Designing an antibody against the LexA DNA-binding domain

The surface covered by the binder ran from the target's N-terminal tail along the exposed face of its first helix, and took in neighbouring residues near the C-terminus. It mixed greasy side chains with charged and amide groups. The target was a Bacillus protein containing a LexA repressor DNA-binding domain, and the binder was an antibody Fv. All structures and binding outcomes here came from a predictive model, not from measurement.

Target sequence: MRKITERQFETLQVIENYINEKGFAPTYRELMNMLGLTSPSTVKGLLDALKRKEYVTWEAGSPRTLKVIK

Starting binder: VH: QVQLVQSGAEVKKPGSSVKVSCKASGGAFLKNVISWVRQAPGQGLEWMGWILNALDKTNYAQKFQGRVIITADESSNTAYMELNSLKSEDTAVYYCAKAYVQFPGGSSGSPYHYLDIWGQGTMVTVSS VL: DIVLTQTPLSLPVSLGDQASISCRSSQSLLLSEGGNSLHWYLQKPGQSPKLLIYKGSNRFSGVPDRFSGSGSGTDFTLKISRVEAEDLGVYFCSQSDNGLRSTFGAGTKLELK

Predicted starting complex, target first:
């Protein structure tokens, strides 16, 4: 499993925290707000890095499909 | 749910070292913060340190700095705690535990945590 | 360093009694976003500790509603409305900080009279 940055770790935990509390995955905008970000491209960059490192997955074009890989 | 299984009891002489293992069943256990806590007979709980292998990061309690080494092996999904220069007062049950880290919403606020899954404990006895 | 002081250290009870355990922190545990970074664990005889209450007052999954946590800042209380045999053991309060470090109180042993 590849190493991640502190910001990527925070992103991963925020996703897990949301899923545990709500029972479904966050949208891009919900995740952006929880991370205190104003740029969708920054959120996309964090998610792309986590996916490349095999920590998360999702179905392209389908909202609320973000999953933390077990 | 993740279960944490620790290595068996050990009897050690003063001045030696012990290395306790903590293996998770199910999932990518080492993406989480893994904490080590010990308990001397009849006494309370004492935090020793943690590892977050995904960040290549450790943090040790001041009391154990220089004597404790916490590591992880991704291929076996196992964390380890090594305590060196053992003394009789190091006789204790040693626990590993998984931290659940919460980041409050709205901004990147201050994280907090609690230990939601504990291993069964490993008794380490240090005697002549 | 944050010191957690639990009282009493031993609490003898009869089954069915109410029980109340205090935890006092040397510093405020109030989080800037609200809530408190104080947690309660139970260690039953011969077992490892298990989480009961997190963030001052939230019951962890599977914890009976006879357990309740209250308090804020520096003074916290764990209450058991009707003690059952399975509730016997040692109760620890714990705090967590920004470095993900933990501090524990000395524990309160809940035991039969």

Binder residues carry the prefix H: for the heavy chain or L: for the light chain, and target residues have none. Numbering is sequential along each chain, with no antibody scheme applied.

At the outset, CDR-H2 lay against K3, I4, E6 and F9, and CDR-H3 followed the helix from F9 to N20. CDR-H1 reached E16, Y55 and K70, while the framework residue H:E74 met M1. Each mutant was compared with the parent sequence, meaning the best design up to that point.

1. H:L52G + H:F103L gave a large predicted loss, and the parent sequence stayed. H:L52 in CDR-H2 had rested against F9, which glycine could not do. In CDR-H3, H:F103 had covered F9, E10, Q13 and V14, with its backbone hydrogen bonded to N17. The smaller leucine met only E6 and F9, and H:Y100 and H:V101 also lost their bonds to N17. Although H:V33 picked up F9, the loop had apparently lost much of its hold on the helix.

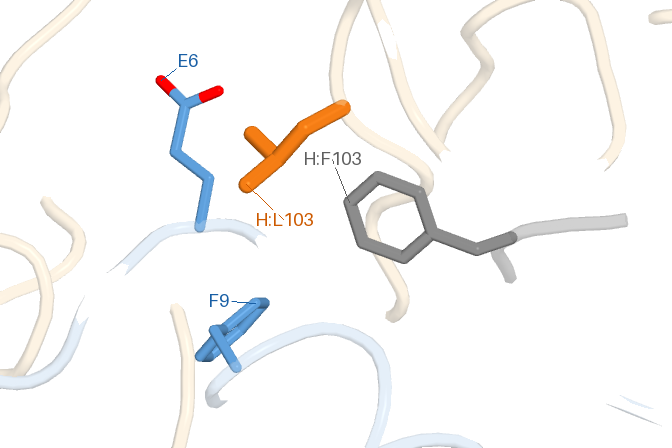
H:F103L near E6 and F9, with the old binder laid onto the new pose, the old side chain gray, the new one orange and target residues blue. These views use one predicted model apiece and draw its polar contacts as dashes; some don't hold up in repeat predictions, and the text doesn't count them.

2. H:K31L + H:L55Y was far less likely to bind, by the model, and was dropped. H:K31 in CDR-H1 had formed a salt bridge with E16 and lain along L12, Y55 and V68. Leucine still reached L12 and E16 but had no charge to offer. In CDR-H2, H:L55 had fitted against I4, E6 and F9, whereas tyrosine missed I4, perhaps because a flat ring suited that spot poorly.

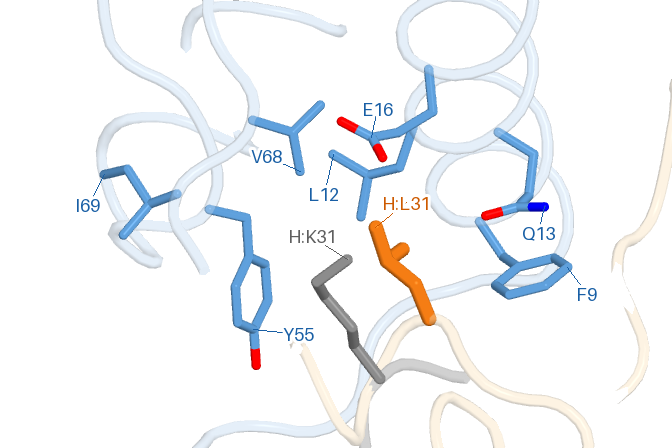
H:K31L with L12, E16, Y55 and V68.

3. H:N53L + H:F103Y brought a predicted gain and became the parent sequence. At H:53 in CDR-H2, leucine gave up asparagine's side-chain hydrogen bond to K3, kept the backbone one and added a hydrophobic contact with M1. H:Y103 no longer met F9 but preserved the contacts with E10, Q13, V14 and N17. Covering the methionine plausibly helped, and a hydroxyl may have suited the partly polar helix face, but neither swap was tested alone.

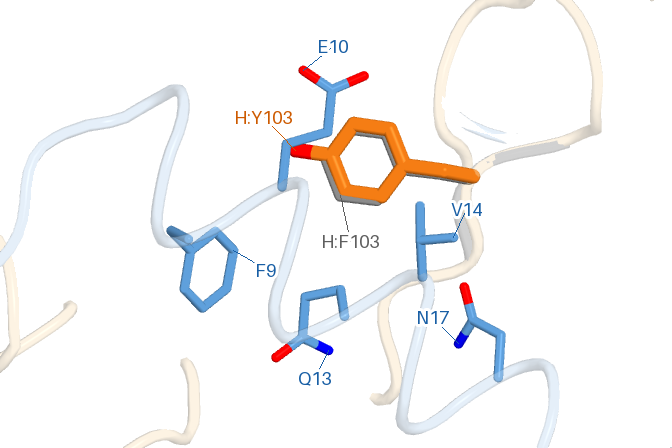
H:F103Y with F9, E10, Q13, V14 and N17.

4. H:L55G + H:D56L + H:Y100R + H:G105Y produced a large predicted loss and was discarded. Glycine at H:55 only grazed I4, where leucine had spanned I4, T5, E6 and F9. H:L56 lost the aspartate's salt bridge and contact with K3. In CDR-H3, arginine did not reproduce the hydrogen bonds of H:Y100 to N17 and N20, and H:Y103 lost its backbone bond to N17. H:Y105 settled against M34, but any benefit was evidently outweighed.

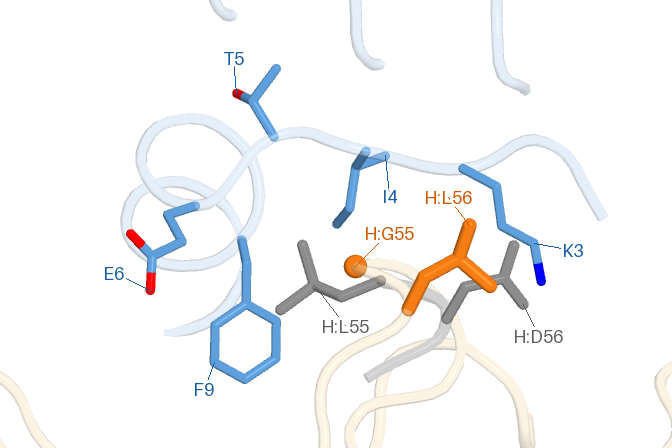
H:L55G + H:D56L with K3, I4, T5, E6 and F9.

5. H:L30I + H:Q102E left predicted binding about level, so the parent sequence was retained. In CDR-H1, H:30 moved from M1 to R2 and Y55, while in CDR-H3 glutamate made only faint contact with N17, which glutamine had leaned against. H:E74 traded its hydrogen bond to the M1 backbone for a salt bridge with R2. The backbone bond from H:L53 and the salt bridge from H:D56, both to K3, disappeared. The tail seemed to accept different arrangements about equally.

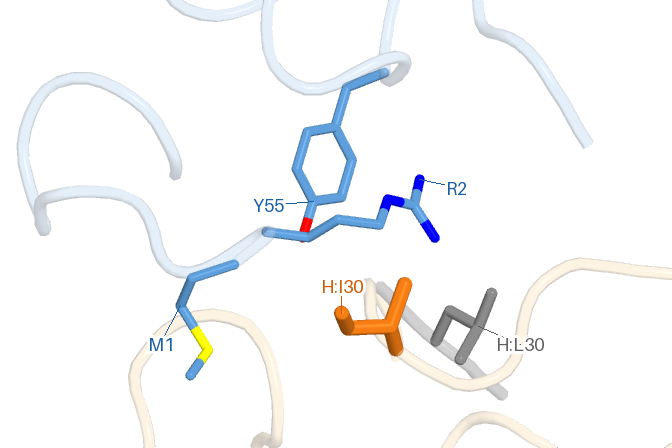
H:L30I with M1, R2 and Y55.

6. H:D56F + H:G106T was more likely to bind, by the model, and took over as the parent sequence. Phenylalanine in CDR-H2 stayed against K3 without the salt bridge, and H:L53 lost its backbone bond to K3. H:T106 in CDR-H3 merely brushed M34, where glycine had brushed N33, M34 and G36. An aromatic ring can lie favorably along a lysine, and exposed salt bridges are often worth little, but the contacts did not clearly explain the gain.

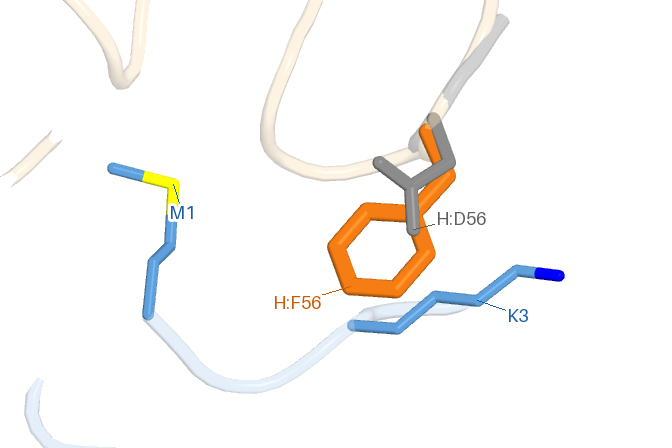
H:D56F with M1 and K3.

7. H:K31T + H:Q102E + H:Y103F + L:N98G came out as a predicted loss and was not kept. H:K31 had by now been lying against Y55 and hydrogen bonding to the I69 backbone. Threonine kept Y55 but bonded to Q13 and the K70 backbone instead. H:E102 again had little contact with N17. H:F103 gained F9 but lost V14 and the backbone bond to N17, and H:Y100 eased away from N20. L:98 in CDR-L3 had no stable contact in either form, so the looser hold around N17 was a likelier cause.

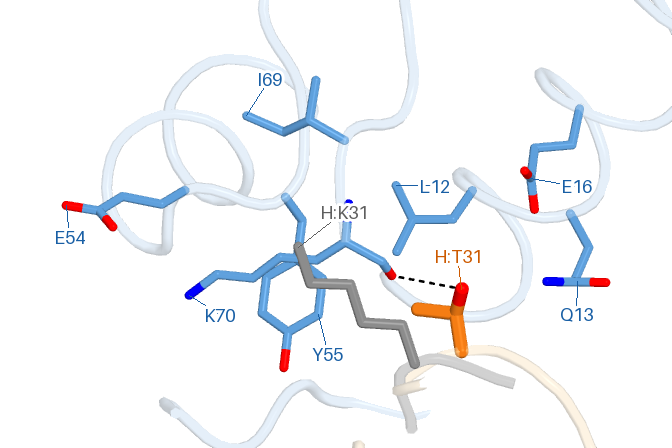
H:K31T with Q13, Y55, I69 and K70.

8. H:L52V + H:F56D + H:Y103F + H:G105P made no appreciable predicted difference, and the parent sequence stood. Valine still met F9, aspartate still lay against K3, and proline skimmed N33 and M34 as glycine had. This time H:F103 kept all the tyrosine's contacts, including the backbone bond to N17. H:K31 exchanged its bond to I69 for one to Q13. Neither the ring at H:56 nor the hydroxyl at H:103 appeared essential in this combination.

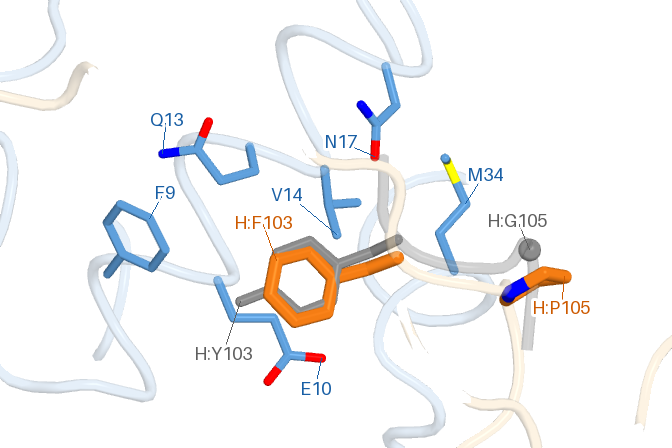
H:Y103F + H:G105P with E10, Q13, V14, N17 and M34.

9. H:G27Q + H:Y100T was less likely to bind, by the model, and was set aside. Glutamine gave CDR-H1 a new contact with K70. Threonine, however, scarcely reached N17, whereas H:Y100 had hydrogen bonded to N17 and N20 and rested against N20. The backbone bond from H:Y103 to N17 went too. Threonine has a hydroxyl but probably lacked the length to deliver it.

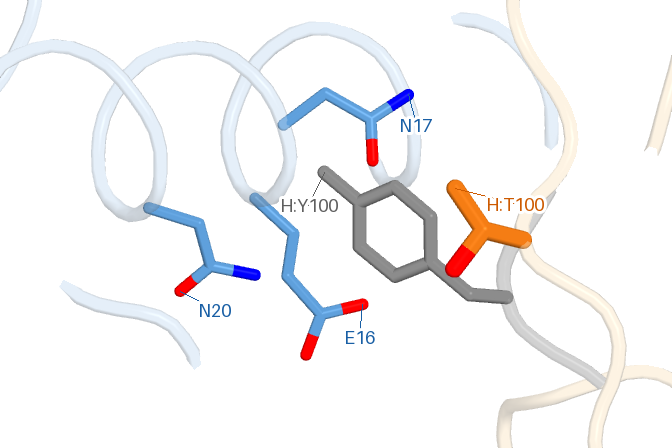
H:Y100T with E16, N17 and N20.

10. H:K31R + H:L53G + H:Y100H + H:S107T led to a large predicted loss, leaving the parent sequence in place. Arginine spread over L12, Y55, V68 and K70, formed a salt bridge with E16 and bonded to the backbone of K70 in place of I69. H:T107 in CDR-H3 settled against L35 and G36, where serine had made only light contact. However, H:G53 let go of M1, H:A54 lost Y55, and histidine did not make the tyrosine's bonds to N17 and N20. The added contacts apparently could not repay these losses.

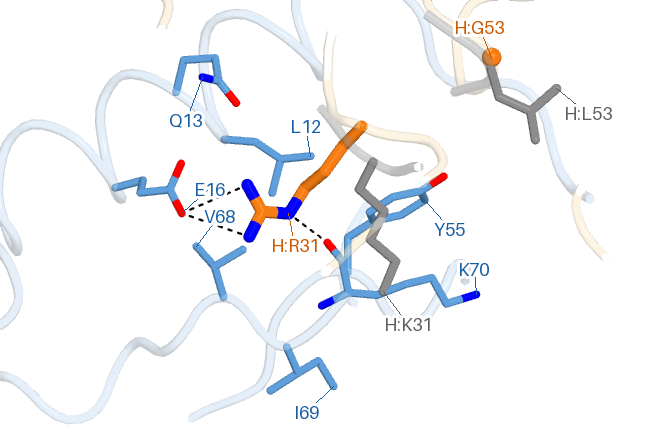
H:K31R + H:L53G with L12, E16, Y55, V68, I69 and K70.

11. H:V101I + H:G105Y + H:T106G + L:L100Y yielded a predicted gain and was carried forward as the parent sequence. Isoleucine kept valine's backbone bond to N17 and was long enough to reach F9. H:Y105 lay against N33 and M34, which glycine had only skimmed. The restored H:G106 formed a backbone-to-backbone hydrogen bond with M34, and H:S107 gained bonds to E10 and the L35 backbone. L:Y100 in CDR-L3 just grazed F9, where leucine had made no stable contact. The gain probably reflected CDR-H3 seating itself on a second helix, though no single swap could be credited.

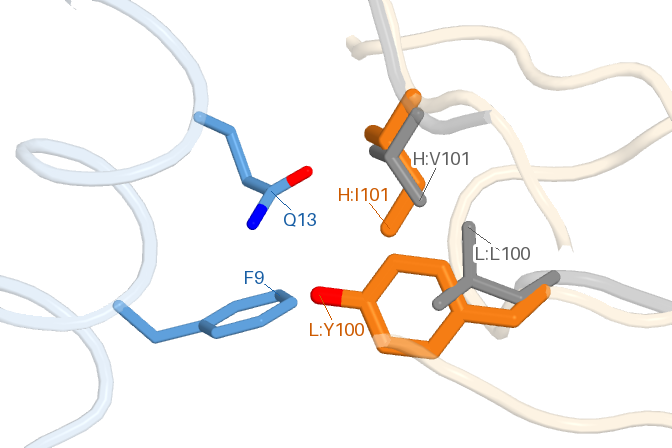
H:V101I + L:L100Y with F9 and Q13.

12. H:A54V + H:L55D was much less likely to bind, by the model, and was not adopted. Valine in CDR-H2 kept I4 and Y55 and added F9, but lost alanine's backbone-to-backbone bond with I4. Aspartate abandoned I4, E6 and F9 for a faint contact with K3. H:L53 also lost M1, and H:K31 lost Y55 and I69. A carboxylate was presumably ill suited to a greasy patch beside the acidic E6, and the bulkier valine may have displaced the backbone.

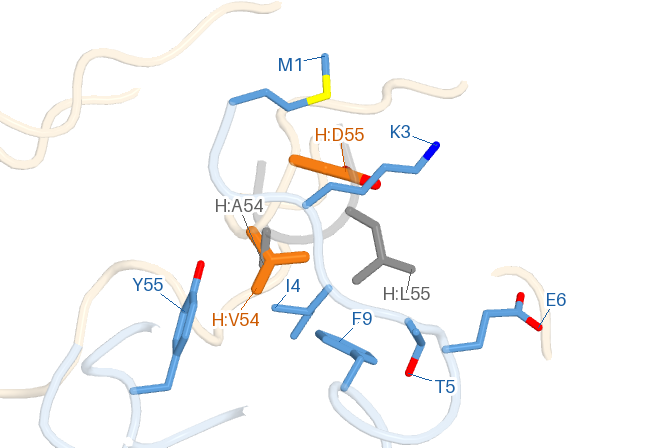
H:A54V + H:L55D with K3, I4, E6, F9 and Y55.

13. H:I101Y + L:Y100R resulted in a large predicted loss, so the parent sequence remained. Tyrosine at H:101 kept the backbone bond to N17 but lay against Q13 instead of F9, and L:R100 made no lasting contact. Along the loop, H:Y103 lost its bond to N17, H:Y105 its contact with N33, and H:S107 its bond to E10. The ring may have been too large for the site and unseated its neighbours, although the new light-chain charge could also have contributed.

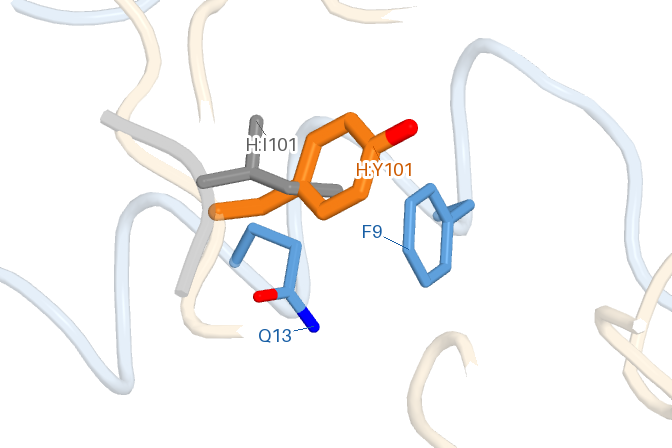
H:I101Y with F9 and Q13.

14. H:L52F + H:L55R + H:Y103F + H:G106H was far less likely to bind, by the model, and was dropped. H:F52 still met F9, and H:H106 kept the M34 backbone bond while adding contact and a hydrogen bond with N33. H:R55 bonded to the I4 backbone and lay along T5 and E6, but gave up leucine's hydrophobic contacts with I4 and F9. H:F103 shifted toward F9, losing V14 and N17. The H:K57 salt bridge to E6 and the H:Y100 bond to N20 also broke. New polar contacts, including a salt bridge from H:K31 to E16, seemingly did not compensate.

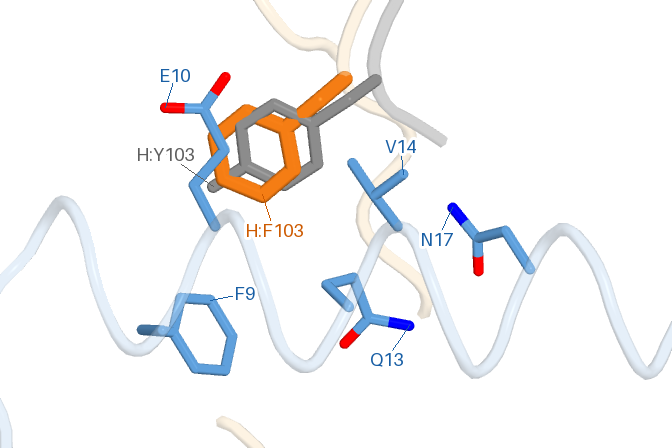
H:Y103F with F9, E10, Q13, V14 and N17.

15. H:F56L + H:Y100F gave a predicted loss and was not kept. Leucine lay against K3 as phenylalanine had. H:F100 still rested on N20 but, lacking a hydroxyl, made no hydrogen bonds to N17 or N20. Those bonds were the likelier cause, although a cost from H:F56L could not be excluded.

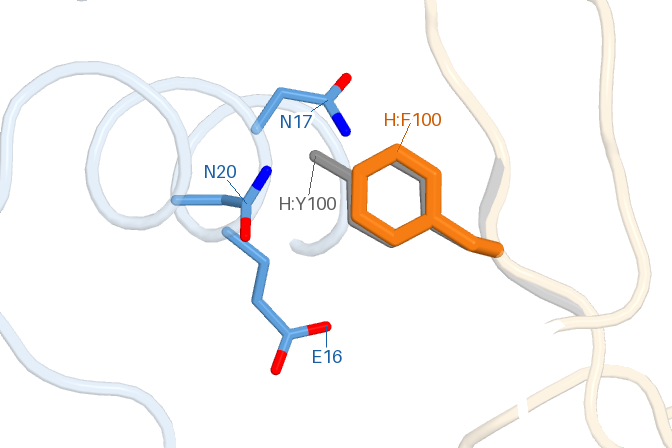
H:Y100F with E16, N17 and N20.

The best design overall was mutant 11, which differed from the start by H:N53L + H:D56F + H:V101I + H:F103Y + H:G105Y + L:L100Y. By the model it was far more likely to bind than the starting antibody, and its interface was predicted with confidence.

Final binder: VH: QVQLVQSGAEVKKPGSSVKVSCKASGGAFLKNVISWVRQAPGQGLEWMGWILLALFKTNYAQKFQGRVIITADESSNTAYMELNSLKSEDTAVYYCAKAYIQYPYGSSGSPYHYLDIWGQGTMVTVSS VL: DIVLTQTPLSLPVSLGDQASISCRSSQSLLLSEGGNSLHWYLQKPGQSPKLLIYKGSNRFSGVPDRFSGSGSGTDFTLKISRVEAEDLGVYFCSQSDNGYRSTFGAGTKLELK

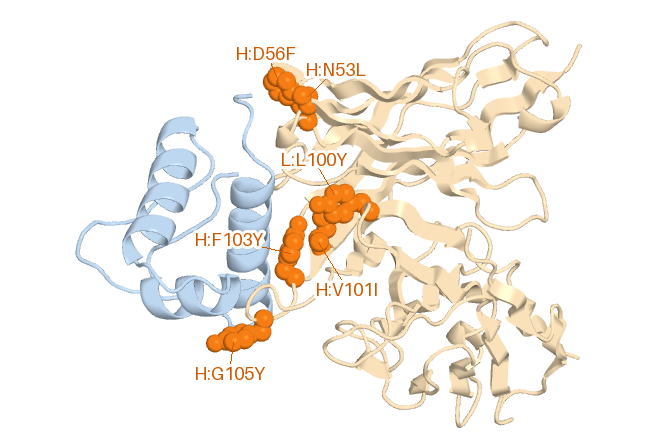
The whole final complex, with the target pale blue, the binder pale orange and side chains that differ from the start as orange spheres.

The predictions favored an interface carried by CDR-H2 and CDR-H3, though every mutant combined swaps, so preferences at single positions remained inferences. Toward the N-terminus, they favored a small H:A54 pairing its backbone with I4, leucine at H:55 against I4, E6 and F9, and leucine at H:53 against M1. An aliphatic side chain at H:52 covered F9, while H:56 beside K3 tolerated different chemistries. Lysines at H:57 and H:31 served E6 and the Y55 and I69 region, respectively.

Along the first helix, the model favored tyrosine at H:100 for hydrogen bonds to N17 and N20, a branched aliphatic residue at H:101, and an aromatic ring at H:103, with the backbones of the last two bonded to N17. Beyond them, H:Y105, H:G106 and H:S107 supplied a ring, a flexible backbone and a small hydroxyl for the N33 to L35 patch and nearby R7 and E10. The changes to avoid were those that accompanied predicted losses: any tested replacement of H:L55, H:Y100 or H:K31, glycine at H:52 or H:53, extra bulk at H:54, a ring at H:101, and swaps that loosened CDR-H3 from N17.